The target was a head-tail joining protein, with the sequence: MTTQKPNNTNDRLTQRELIDKAFTYLNAFKRHRALAHIKRNERDYEKANYHEMRAYQTFDSLELSLRAIQRGQRDLDGGDE

The starting binder was an antibody Fv: VH: QVQLQESGPGLVAPSQSLSITCTVSGFSITGKILNWVRQPPGKGLEWLGMIAGDRVKSYNSALKSRLSISKDNSKSQVFLKMNSLHTDDTARYYCARLQLFSKHYWGQGTTLTVSS VL: DIVLTQSPASLSASVGETVTITCRASGNVDNELAWYQQKQGKSPQLLVYYASSLADGVPSRFSGSGSGTQYSLKINSLQPDDFGSYYCQHYGSMHYTFGGGTKLEIK

Residues are numbered sequentially along each chain, and antibody residues are marked VH or VL. The site centred on a helical stretch of the target from Tyr50 to Leu64. VH Ile33 in CDR-H1 and VH Met50, Ala52 and Val56 in CDR-H2 clustered around target Met53 and Tyr56. In CDR-H3, VH Arg97 formed a salt bridge with target Asp60, while VH Gln99 and Phe101 lay against target Leu64. CDR-L3 reached target Tyr50, Met53 and Arg54. All structures and outcomes described here were predicted by computation, and binding was never measured. Each design was compared with its parent, the best design at that point.

The first design combined VH M50V, VH A52R and VL Y50A, and it scored below the parent. VH Met50 had rested on target Met53, VH Ala52 on target Met53 and Tyr56, and VL Tyr50 on target Lys21. The variant could not be placed reliably, so its contacts were unknown. Shortening two packing side chains and adding a bulky charge to a largely nonpolar patch could each have contributed.

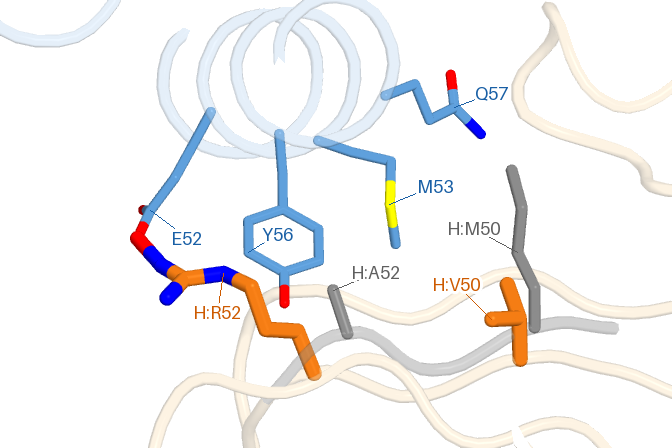
VH A52R and M50V are shown with target Glu52, Met53, Tyr56 and Gln57, with old side chains in gray, new ones in orange and target residues in blue. These views use one predicted model apiece and draw its polar contacts as dashes; a bond that most other predictions lack is treated as absent in the text.

With VH I33V, VH S102T and VL S53N, predicted binding was essentially unchanged, and the parent was kept. VH Val33 preserved the isoleucine's packing against target Tyr56 and Gln57 and also met target Met53, suggesting that a smaller branched side chain fitted there. VH Thr102, like the serine, only grazed the target, and VL position 53 made no lasting contact in either form.

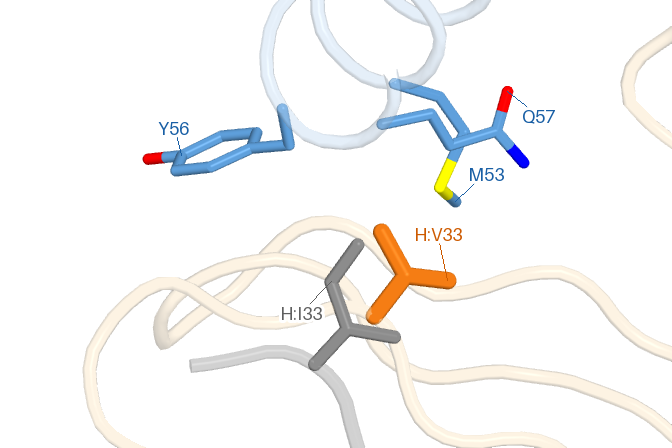
VH I33V is shown beside target Met53, Tyr56 and Gln57.

VH I33Y, VH A52M and VL M94T together weakened the modelled interaction. In the parent, both VH positions touched target Tyr56, and VL Met94 lay against target Tyr50 and Met53. No dependable arrangement emerged for the variant. Crowding by two enlarged side chains was a plausible cause, but could not be separated from the loss of the methionine.

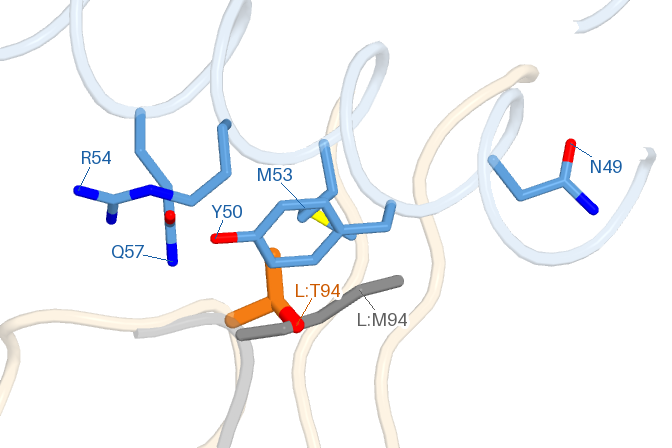
VL M94T, overlaid on the parent's pose, is shown with target Asn49, Tyr50, Met53, Arg54 and Gln57.

A design carrying VH I33N, VL E32P and VL M94G scored below the parent. It made a nonpolar contact with target Tyr56 and Gln57 polar, removed an acid near target Arg54, and deleted the side chain that had covered target Tyr50 and Met53. Any of these might have mattered, but the predicted complex was too uncertain to distinguish them.

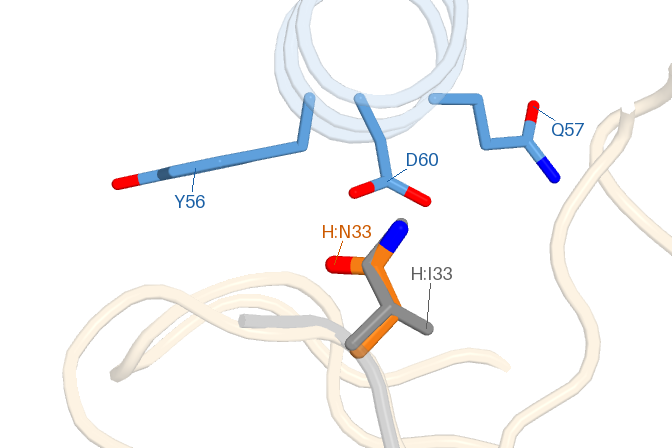
VH I33N is shown with target Tyr56, Gln57 and Asp60.

VL Y91S and S93G, both in CDR-L3, made predicted binding much stronger, and this design became the parent. The original residues had only skimmed target Arg54 and, for VL Ser93, target Gln57. Afterwards VL Ser91 had no persistent contact, but VL Gly93 formed a backbone hydrogen bond to target Gln57. The antibody also shifted, giving VH Arg55 a salt bridge with target Glu52 while bringing it against the like-charged target Arg40. Smaller side chains may have let the loop settle closer to the helix, although neither substitution was tested alone.

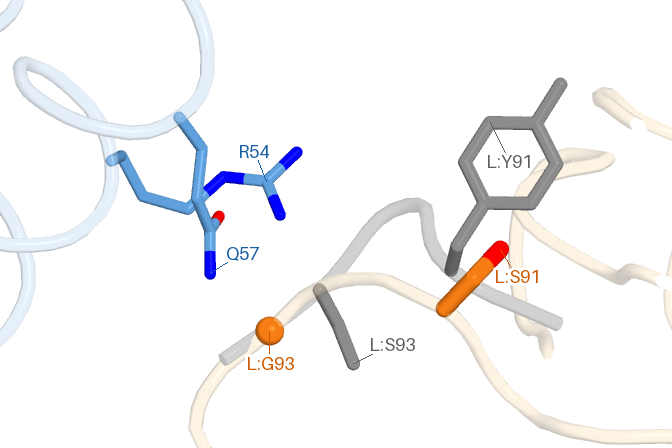
VL S93G and Y91S are shown with target Arg54 and Gln57.

When VH S58M was introduced alone, the modelled interface deteriorated. The serine had no regular partner, whereas the methionine packed against target Asn49 and Met53, and the accompanying shift gave VL Gly92 a backbone hydrogen bond to target Arg54. These added contacts did not explain the decline.

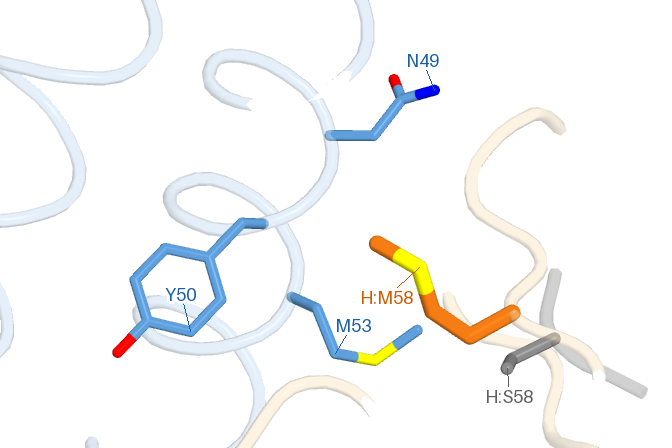
VH S58M is shown with target Asn49, Tyr50 and Met53.

Pairing VH R97Y with VL Y96H gave weaker predicted binding. The salt bridge from VH Arg97 to target Asp60 became a hydrogen bond from tyrosine, while VL His96 retained the hydrogen bond that VL Tyr96 had made to target Gln57. VH Lys32 gained salt bridges to target Asp60 and Glu63, but VH Ala52 lost its packing on target Met53. The result was consistent with that aspartate preferring a positive partner at VH position 97, though the histidine may have shared the blame.

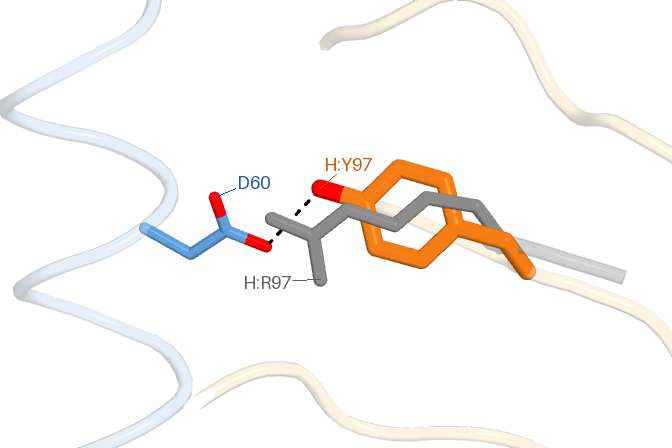
VH R97Y is shown next to target Asp60.

VL S53D scored about level with the parent and was not carried forward. The aspartate formed a salt bridge with target Lys21, where the serine had made no stable contact, and VH Phe101 exchanged target Ser61 for Leu18 as the antibody moved. A salt bridge at the rim of an interface often gains little over leaving both charges in water, which may have applied here.

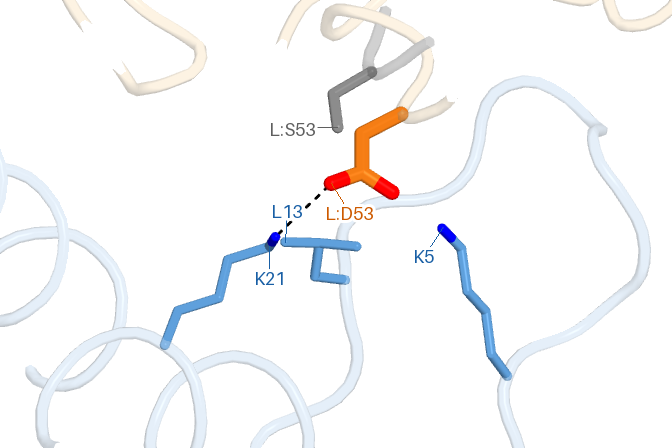
VL S53D is shown with target Lys5, Leu13 and Lys21.

The single substitution VH A52Q made the modelled interaction much weaker. Alanine had fitted against both target Met53 and Tyr56. Glutamine still packed against the tyrosine and added a hydrogen bond to it, but lost the methionine as the pose changed. The position appeared to need a small nonpolar residue, whose close fit a new hydrogen bond could not replace.

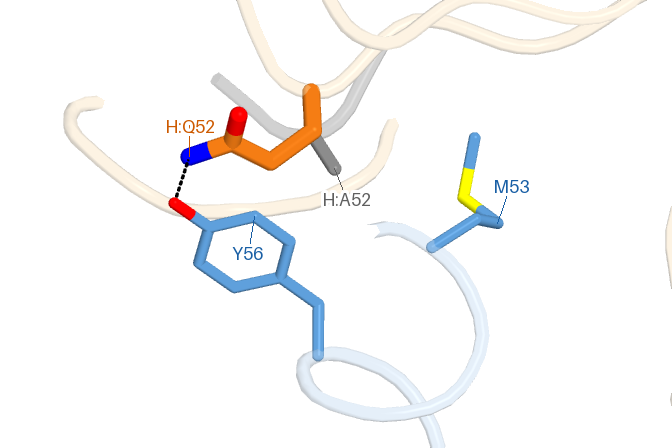
VH A52Q is shown with target Met53 and Tyr56.

With VH F101L, VL G93D and VL Y96H, the modelled interface deteriorated. VH position 101 moved from target Tyr25 and Ser61 to target Leu64 and Ser65. VL Asp93 kept the backbone hydrogen bond to target Gln57, adding a hydrogen bond to target Tyr50 and a salt bridge to target Arg54. However, VL Glu32 lost its own bridge to that arginine, and VL position 96 no longer bonded to target Gln57. The new acid may therefore have merely replaced an existing pairing while another polar contact was given up.

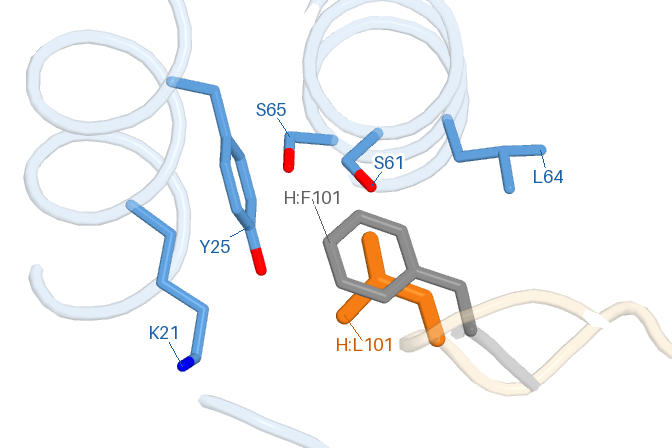
VH F101L is shown with target Lys21, Tyr25, Ser61, Leu64 and Ser65.

VL D56V left predicted binding about the same, and the parent was retained. Neither aspartate nor valine at this CDR-L2 position engaged the target consistently, which probably explained why removing the charge mattered so little.

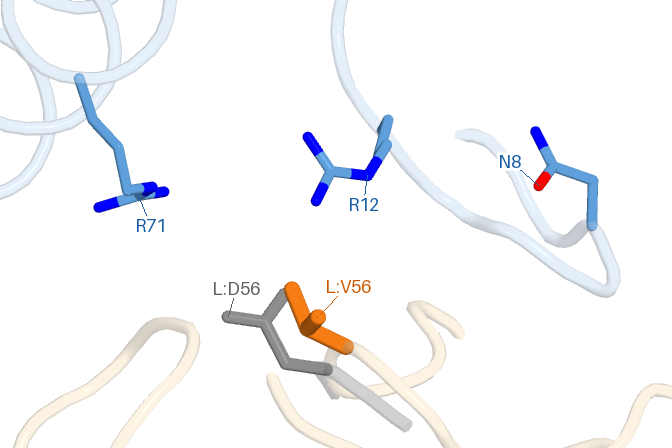
VL D56V is shown with target Asn8, Arg12 and Arg71.

The design with VH G53F and L100S scored below the parent. VH Gly53 had only brushed target Tyr56, whereas phenylalanine packed against it and target Glu52. VH position 100 remained in marginal contact near target Ser61. In the altered pose, VH Ala52 lost its contact with target Met53, so the ring may have disturbed its neighbour's fit, although a cost from the serine could not be excluded.

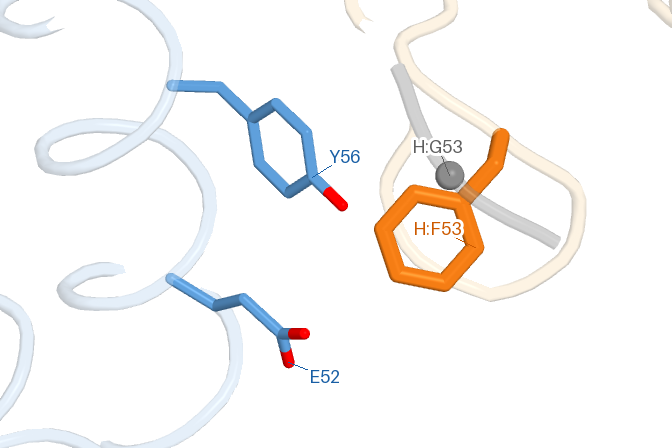
VH G53F is shown with target Glu52 and Tyr56.

VH L100M had no appreciable effect on the modelled interaction and was not adopted. Methionine lay against target Gln57, whereas leucine had scarcely reached target Ser61. This part of CDR-H3 seemed to accept either nonpolar side chain.

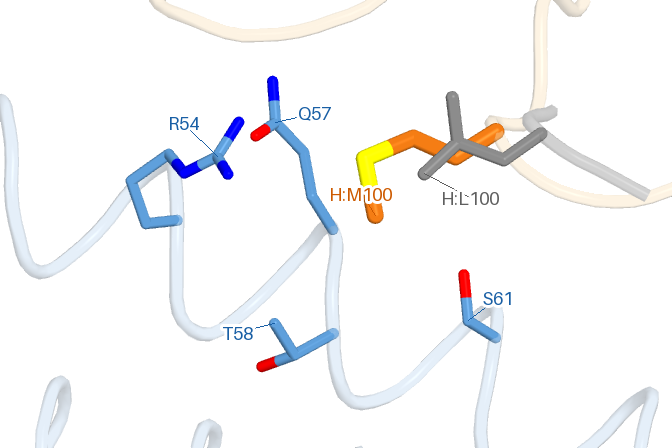
VH L100M is shown with target Arg54, Gln57, Thr58 and Ser61.

Combining VH I33V, G53D and S58M improved the modelled interface, and all three passed into the new parent. VH Val33 kept the isoleucine's contacts with target Met53, Tyr56 and Gln57. VH Asp53 packed against target Tyr56 and hydrogen-bonded to it, and VH Met58 covered target Tyr50 and Met53. VH Lys57 gained a backbone hydrogen bond to target Asn49, while VL Gly93 lost its bond to target Gln57 and VL Met94 traded target Met53 for Glu46. Since S58M had been unfavorable alone and I33V had appeared in a neutral design, the aspartate was a plausible contributor, but the benefit could also have depended on the combination.

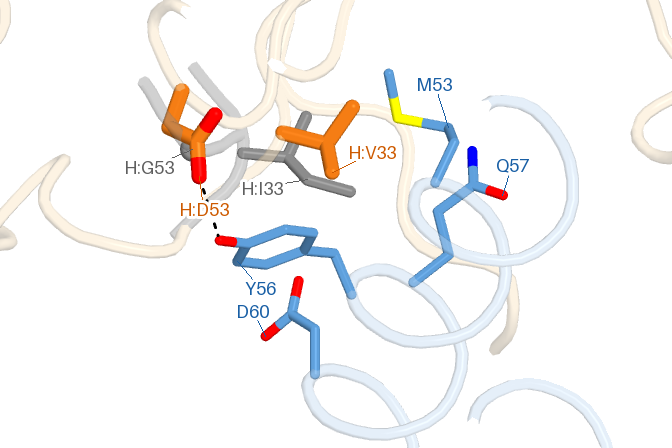
VH I33V and G53D are shown with target Met53, Tyr56, Gln57 and Asp60.

VH K103L scored above the parent and was carried forward. Neither lysine nor leucine held a direct contact with the target, but the CDR-H3 contacts rearranged. VH Leu98 took over packing on target Gln57 from VH Val33 and Leu100, VH Leu100 reached target Leu64, and VH Phe101 left target Tyr25 and met target Arg54. The effect was presumably indirect, acting through the shape or placement of the loop.

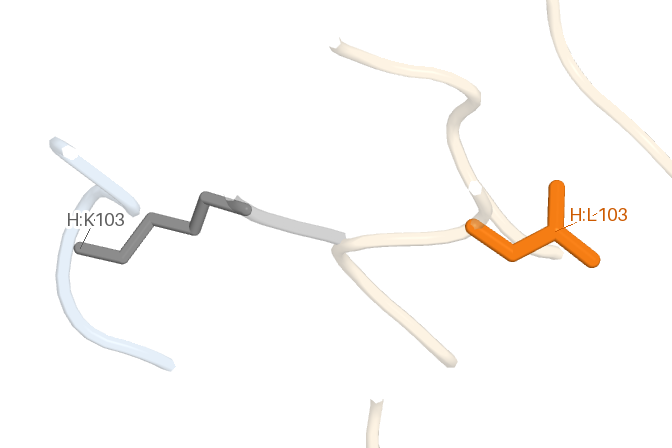
VH K103L is shown with the previous binder overlaid on the new pose and no target residue near enough to draw.

With VH A52L, VH F101Q and VL E32I, predicted binding was much weaker. VH Leu52 still touched target Met53 and Tyr56, but the adjacent VH Asp53 lost its hold on the tyrosine and came close to the like-charged target Glu52. VH Gln101 made only glancing contact where phenylalanine had lain across target Arg54, Gln57 and Thr58, and VL Ile32 could not preserve the glutamate's salt bridge to target Arg54. Crowding, lost aromatic packing and lost charge pairing could all have played a part.

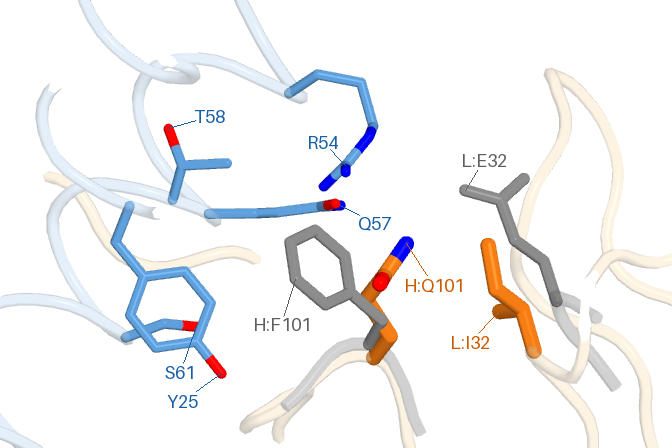
VH F101Q and VL E32I are shown with target Tyr25, Arg54, Gln57, Thr58 and Ser61.

The best design overall carried VH I33V, G53D, S58M and K103L with VL Y91S and S93G. It scored far above the starting antibody, and its interface was predicted with confidence. Its sequence was: VH: QVQLQESGPGLVAPSQSLSITCTVSGFSITGKVLNWVRQPPGKGLEWLGMIADDRVKMYNSALKSRLSISKDNSKSQVFLKMNSLHTDDTARYYCARLQLFSLHYWGQGTTLTVSS VL: DIVLTQSPASLSASVGETVTITCRASGNVDNELAWYQQKQGKSPQLLVYYASSLADGVPSRFSGSGSGTQYSLKINSLQPDDFGSYYCQHSGGMHYTFGGGTKLEIK

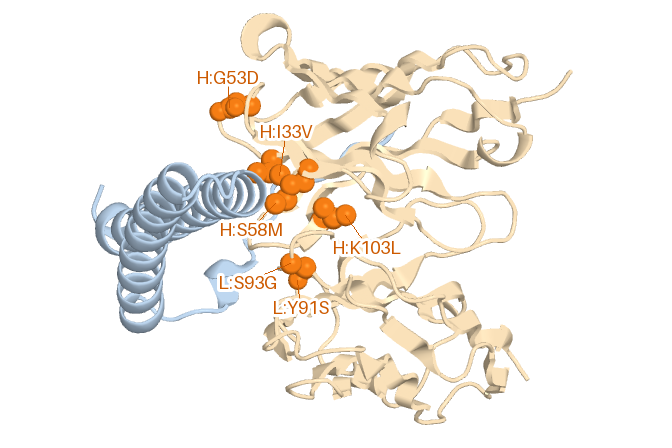
The whole final complex is shown with the target in pale blue, the binder in pale orange and side chains that differ from the start as orange spheres.

Taken together, the predictions favored a close nonpolar fit around target Met53 and Tyr56, supplied by VH Val33, Met50, Ala52 and Val56. Alanine at VH position 52 was the clearest preference, since every design with a larger residue there fell below its parent. Beside this patch, VH Asp53 offered a hydrogen bond to target Tyr56, and VH Met58 and VL Met94 covered target Tyr50, although VH Met58 was favored only in combination. Further along the helix, the best design used aliphatic VH Leu98 and Leu100 and aromatic VH Phe101 to cover target Arg54, Gln57, Thr58, Ser61 and Leu64.

Polar target residues were met by complementary partners: Asp60 by VH Arg97, Glu63 by VH Lys32, Arg54 by VL Glu32, and Gln57 by a hydrogen bond from VL Tyr96. Small residues at VL positions 91 and 93 were favored as a pair. The target's N-terminal segment also contacted the framework, CDR-H3 and CDR-L2 in the final model, but its contribution was not isolated. The predictions argued against bulk at VH position 52 and, less directly, against replacing VH Arg97, VH Phe101, VL Glu32, VL Met94 or VL Tyr96. They gave little reward for a peripheral salt bridge, or for a new hydrogen bond that disturbed the fit around target Met53 and Tyr56.